# A nanobody against a plasmid stabilisation system protein

The target is a plasmid stabilisation system protein from Lachnospiraceae.

Target sequence: MTYNLIITETANNALDEIVYYIINKLKNPLAAIDFLNEVQSKYENVCVNPEMYEYVRDQRLAEKGYRKIPVDNYVIFYLVNDEKKEIEIHDVFYCRENYGRFL

Starting nanobody, numbered sequentially along the chain: QVQLQESGGGLVQAGGSLRLSCVASGRSFGRAMMVWFRQAPGKERKFVAAIIRGEAVYAESVKGRFTISRDNAKNTVHLQMNSLKPEDTAVYYCHSFDVQYLGSYWGKGTQVTVSS

Here is the predicted structure of the unmutated complex.
Amino acid sequence: MTYNLIITETANNALDEIVYYIINKLKNPLAAIDFLNEVQSKYENVCVNPEMYEYVRDQRLAEKGYRKIPVDNYVIFYLVNDEKKEIEIHDVFYCRENYGRFL
Amino acid sequence: QVQLQESGGGLVQAGGSLRLSCVASGRSFGRAMMVWFRQAPGKERKFVAAIIRGEAVYAESVKGRFTISRDNAKNTVHLQMNSLKPEDTAVYYCHSFDVQYLGSYWGKGTQVTVSS
Repeated sequence: MTYNLIITETANNALDEIVYYIINKLKNPLAAIDFLNEVQSKYENVCVNPEMYEYVRDQRLAEKGYRKIPVDNYVIFYLVNDEKKEIEIHDVFYCRENYGRFL
Repeated sequence: QVQLQESGGGLVQAGGSLRLSCVASGRSFGRAMMVWFRQAPGKERKFVAAIIRGEAVYAESVKGRFTISRDNAKNTVHLQMNSLKPEDTAVYYCHSFDVQYLGSYWGKGTQVTVSS
């Protein structure tokens, strides 16, 4: 069974910012393409296996059900909506960012 | 389910100009990252220019000579290539990544040959 992917505007904007940074600041468009392909692959996998990734370390967010998908120096936070059979991608953070106040 | 088609390549003498176009069919790509790459025979594919959120970025080797632009109404990206040099000879590929729909797409390429 494959869950449907729902991506919030916040998560889309965060990915756009990361791609913009890699291309414009790092001058590395091949790395930007590789990053996006990895994101796409991990989204596909989590839709087939919703609980394959660990809960986030923050206990309050973990209690809400947040799990994390690591991609390079970033983490993607998502929730599994088992009732609707959806994976909800909520945000993307740089590793070691204090993401508790954003969620 | 986006197909990209490049056009505008050909043979041109050094110092000349060409205008490449990449037309997307299928979904609108107004938020997509659009990139031109080029590949000379036996070489790795190299970045030429990209456009995202209306901002353009260029490889140093083409700055000042090439201009990337986007017409979202026609789902088309252009690469205006001026002051062409023999080292610009390559197959030019259009590439698209749409973050919203998570699509990564490549065109089949168009040959640009710059003779001295």

All structures and outcomes here come from computational prediction, and real binding may differ.

## Around the edges of the target's helices

The first variant combines E55I, F97H and Q100L, and scores level with the starting design, which remains the template. In CDR2, I55 gives up glutamate's hydrogen bond to target Y20 but packs against both Y20 and I23. In CDR3, H97 hydrogen-bonds to target N37 while losing phenylalanine's contact with L36, and L100 settles against target I7. These trades between polar and nonpolar contacts may simply cancel.

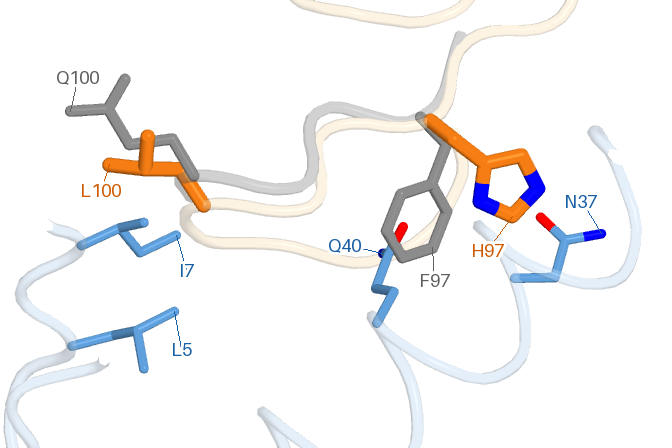
F97H and Q100L near target L5, I7, N37 and Q40, with the old binder overlaid on the new pose, old side chains in gray, new ones in orange and target residues in blue. The close-ups each come from a single predicted structure, whose polar contacts are dashed; only those that persist from model to model count as bonds in the text.

M33F with L102N also scores about the same as the template. In CDR1, the aromatic ring at 33 meets target V19 and L36, where methionine touched I23. N102 keeps the backbone hydrogen bond to target Q40 but sheds leucine's packing on Q40 and Y43. Nearby, binder V99 picks up target Y43.

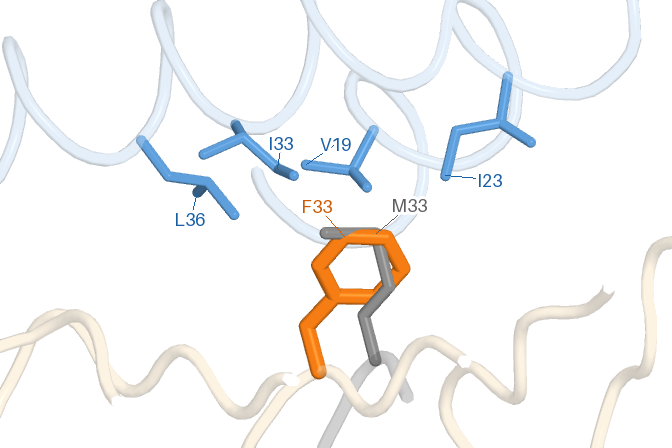
M33F with target V19, I23, I33 and L36.

Q100R alone leaves the score essentially unchanged. Glutamine only grazes target I7 and N12, whereas arginine packs on N12 and forms a salt bridge with E9. Binder R31 already pairs with that glutamate, so a second positive charge may have little to add.

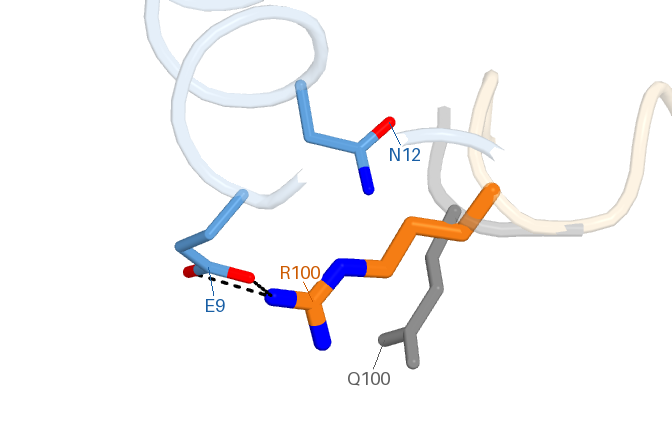
Q100R with target E9 and N12.

With L102I, the design again scores on a par with the template. Isoleucine lies against target E44 instead of Q40 and Y43, and the backbone hydrogen bond to Q40 passes to binder G103. Over in CDR2, R53 loses its salt bridge to target E17 and its packing on Y20, so the interface seems to tolerate some rearrangement.

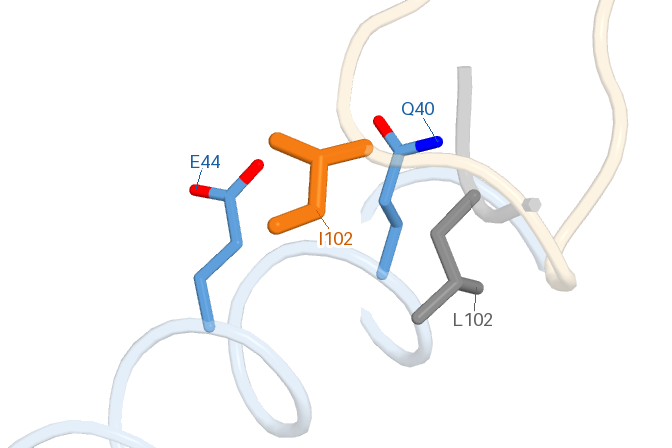
L102I with target Q40 and E44, the old binder superimposed on the new pose.

S104N makes no appreciable difference to the score. Serine at this CDR3 position hardly reaches target N37 and Q40, while the longer asparagine hydrogen-bonds to Q40. A bond at the rim competes with water, which could explain the lack of benefit.

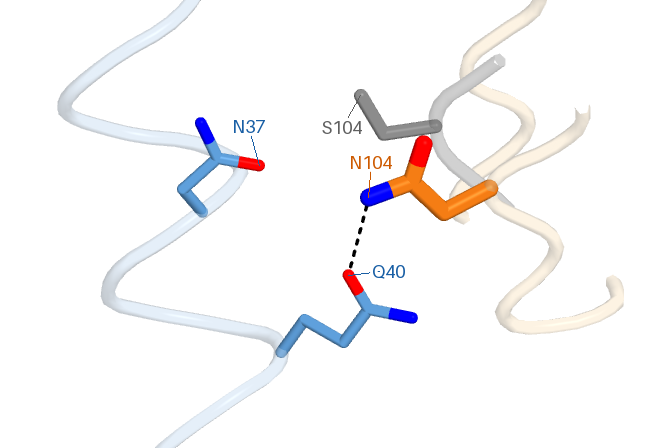
S104N with target N37 and Q40.

Pairing V99Y with S104L produces another tie. Tyrosine keeps valine's contact with target L15 but exchanges the hydrophobic L36 for the polar N12. L104 lies against target N37 and Q40, so much of the added bulk meets polar surface. The starting design is still the template.

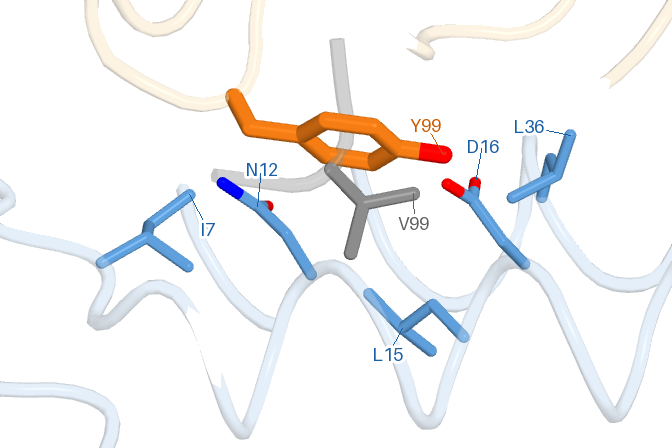
V99Y with target I7, N12, L15, D16 and L36, the old binder overlaid on the new pose.

## CDR2 and CDR3 along the helical face

The variant carrying I52F and L102G scores above the template and replaces it. In CDR2, isoleucine reached only target V19, but phenylalanine spreads across D16, V19, Y20 and I23, covering successive turns of a helix. G102 loses leucine's packing yet keeps the backbone hydrogen bond to target Q40. The ring's broader coverage is a plausible explanation, although neither substitution is tested alone.

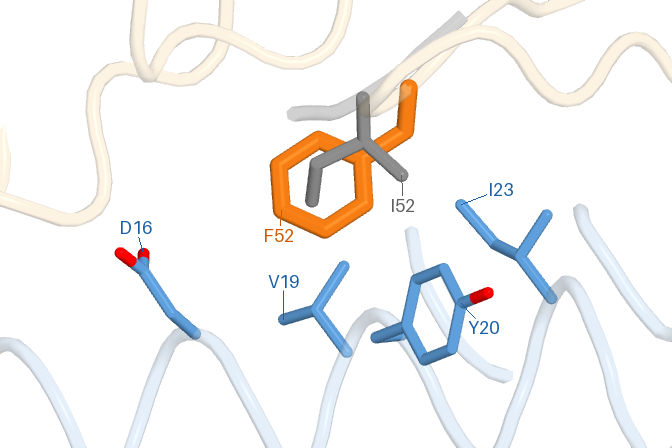
I52F with target D16, V19, Y20 and I23.

F97D, Q100M and S104P together score level with this new template. Phenylalanine at 97 contacts target I33, L36 and N37, and aspartate retains only L36. M100 adds packing on target I7 and stays against N12, though without the backbone hydrogen bond, while P104 just brushes N37. The contacts do not explain why a charge beside a leucine is tolerated.

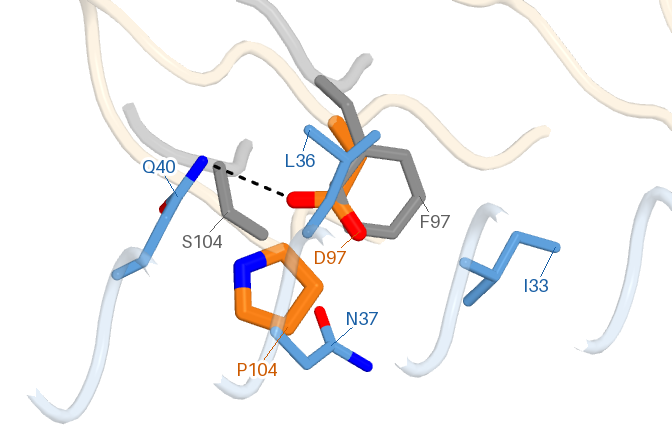
F97D and S104P with target I33, L36, N37 and Q40.

R53V scores below the template. Arginine at this CDR2 position forms a salt bridge with target E17 and packs along Y20. With valine, the complex cannot be predicted confidently, so there are no new contacts to interpret. A short, neutral side chain presumably suits this acidic stretch poorly. The salt bridge may not be the whole story, since the L102I variant lost it without penalty while keeping the arginine.

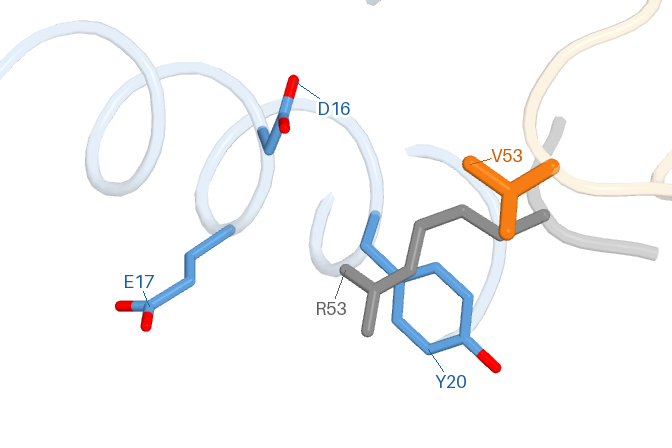
R53V with target D16, E17 and Y20.

Combining F97D with Y101R leaves the score about where it was. D97 again touches only target L36. Tyrosine at 101 had only glancing contact with target I7 and N12, whereas arginine hydrogen-bonds to the backbone of L5 in a target strand. Binder G102 meanwhile loses its bond to target Q40, and neither substitution is kept.

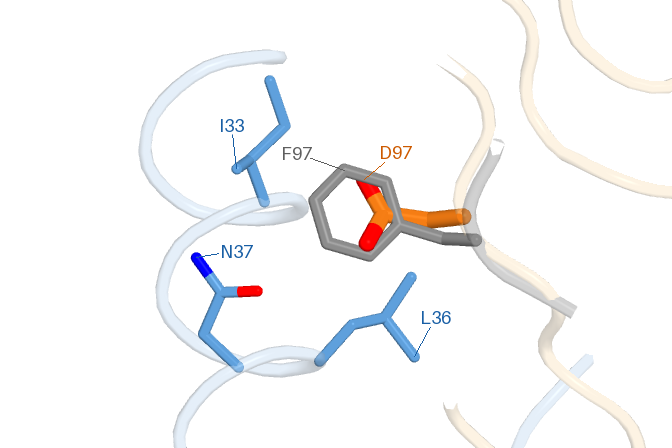
F97D with target I33, L36 and N37.

Q100H scores neither above nor below the template. Glutamine packs on target N12 and makes a backbone hydrogen bond there, while histidine packs against and hydrogen-bonds to both N12 and D16. As with arginine earlier, extra polar contacts from this position appear to earn little.

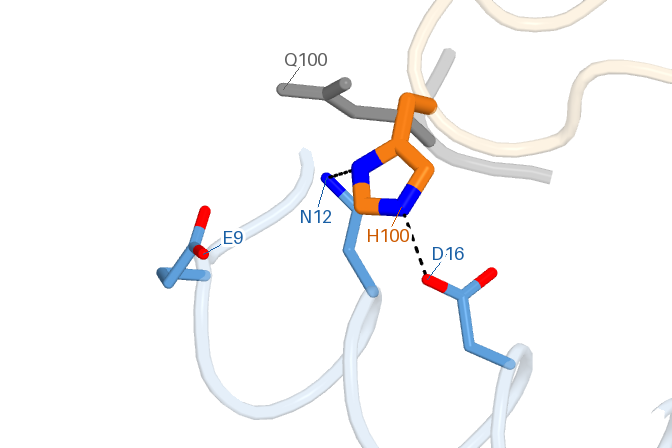
Q100H with target E9, N12 and D16.

## The hydrophobic patch around target I23, I33 and L36

On its own, M33L scores above the template and is carried forward. Methionine in the template touches target I23, A32 and I33, while leucine touches I23 and L36, bridging the two helical stretches. The gain may reflect fit, since leucine is compact and has less flexibility to lose on binding.

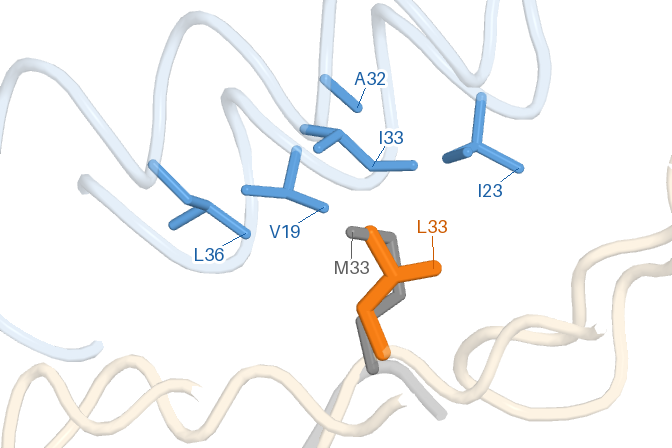
M33L with target V19, I23, A32, I33 and L36.

L33I with G103S scores much like the leucine-bearing template, which stays. Isoleucine keeps the contacts with target I23 and L36 and adds V19, while serine, like glycine before it, scarcely reaches target Q40. Binder R31 gains a hydrogen bond to the backbone of target N12, and binder A50 meets target P29. Either branched side chain seems acceptable at position 33.

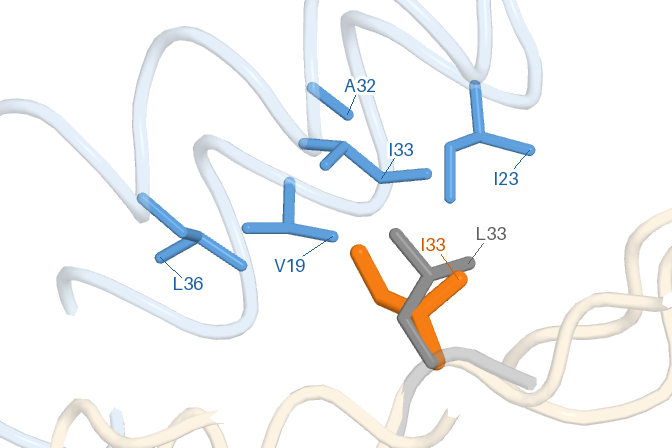
Binder substitution L33I with target V19, I23, A32, I33 and L36.

The single substitution F97L scores far above the template and takes its place. Leucine preserves the packing on target I33 and L36 and drops the contact with polar N37, while binder L33 now also reaches target I33. A smaller aliphatic side chain probably lets CDR1 and CDR3 close more snugly on this patch. Shrinking the residue seems insufficient, because the histidine and aspartate variants brought no gain, albeit on earlier templates and alongside other substitutions.

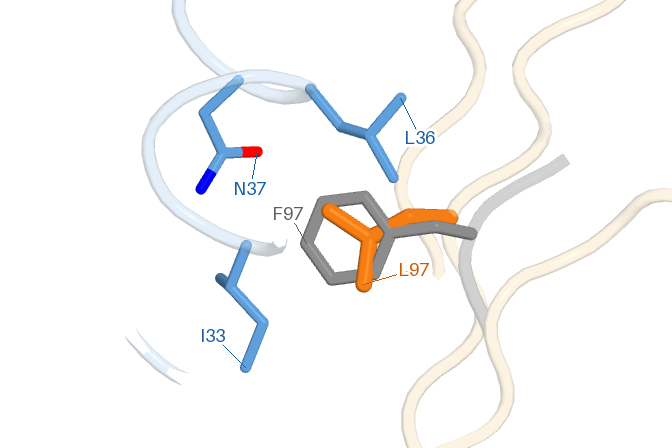
F97L with target I33, L36 and N37.

## The patch and its polar borders

Together, F52Y, L97M and S104L score below the template and are dropped. Y52 hydrogen-bonds to target D16 in place of packing on it, and still covers V19, Y20 and I23. M97 meets the same target residues as leucine, I33 and L36, and L104 adds packing on N37 and Q40. Binder L33, however, loses target A32 and I33. A loosened hydrophobic center could account for the decline, but no one substitution can be blamed.

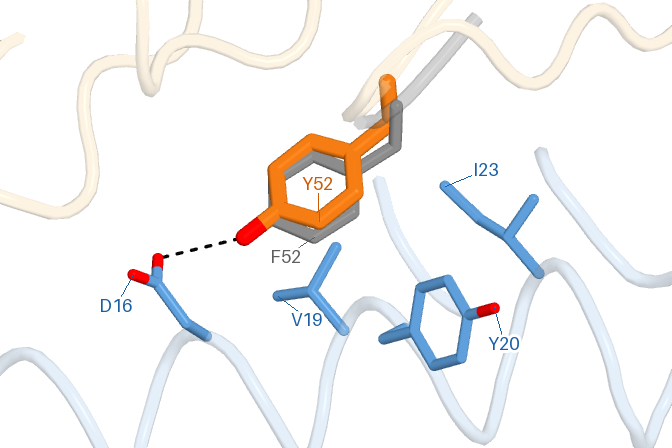
F52Y with target D16, V19, Y20 and I23.

G54D, V99I and G103A jointly score above the template, and all are kept. Valine at 99 touched target L15 and L36, whereas isoleucine lies along L15, D16 and V19. A103 preserves the backbone hydrogen bond to target Q40, and D54, like glycine, makes no lasting contact with the target. Binder R31 gains packing on target N12 and a hydrogen bond to its backbone, and binder R53 adds a salt bridge to target D16. Closer seating against this helix may explain the gain, which belongs to the group as a whole.

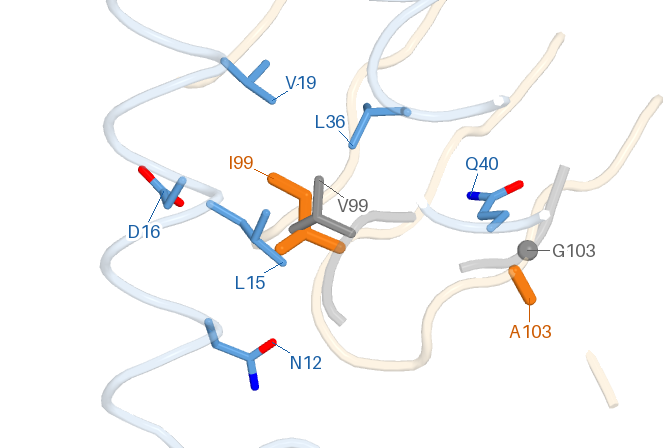
V99I and G103A with target N12, L15, D16, V19, L36 and Q40.

## The assembled interface

That last variant is the best of the run. It carries M33L, I52F, G54D, F97L, V99I, L102G and G103A, scores far above the starting design, and has a confidently predicted interface.

Final sequence: QVQLQESGGGLVQAGGSLRLSCVASGRSFGRALMVWFRQAPGKERKFVAAIFRDEAVYAESVKGRFTISRDNAKNTVHLQMNSLKPEDTAVYYCHSLDIQYGASYWGKGTQVTVSS

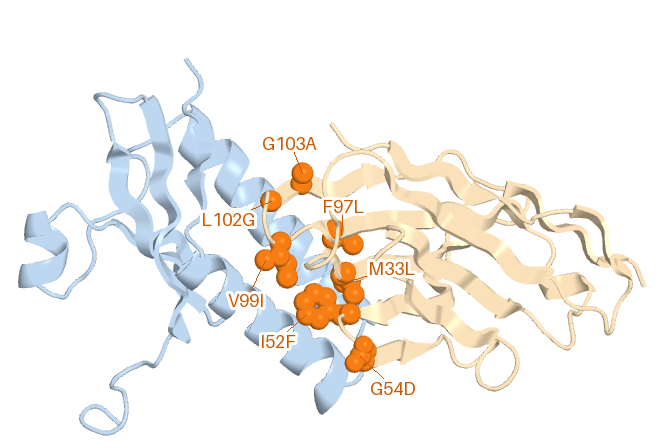
The whole final complex, with the target in pale blue, the binder in pale orange and side chains that differ from the start as orange spheres.

## What this target wants from a binder

The predictions favor compact aliphatic side chains on the hydrophobic face formed by target L15, V19, I23, A32, I33 and L36. Leucines at binder positions 33 and 97 have the clearest support, each having improved the score alone. The best design also places isoleucine at 99 and a phenylalanine at 52 across target V19, Y20 and I23, though both arrived with other substitutions. Binder V35, F37, F47 and V57 extend the nonpolar cover over target I23, P29, L30 and I33.

Beside this face, the modelled interface pairs positive charge with the target's acidic residues: binder R31 with E9 and D16, and binder R53 with D16 and E17. On the other side, target Q40 takes a backbone hydrogen bond from CDR3, which needs no large side chain.

The predictions argue against shortening R53 to valine, returning to an aromatic ring at 97, or combining Y52, M97 and L104. Extra hydrogen bonds or salt bridges from binder positions 100, 101 and 104 bring no evident gain. What the predictions favor most is a close fit on the hydrophobic patch, with both arginines kept beside it.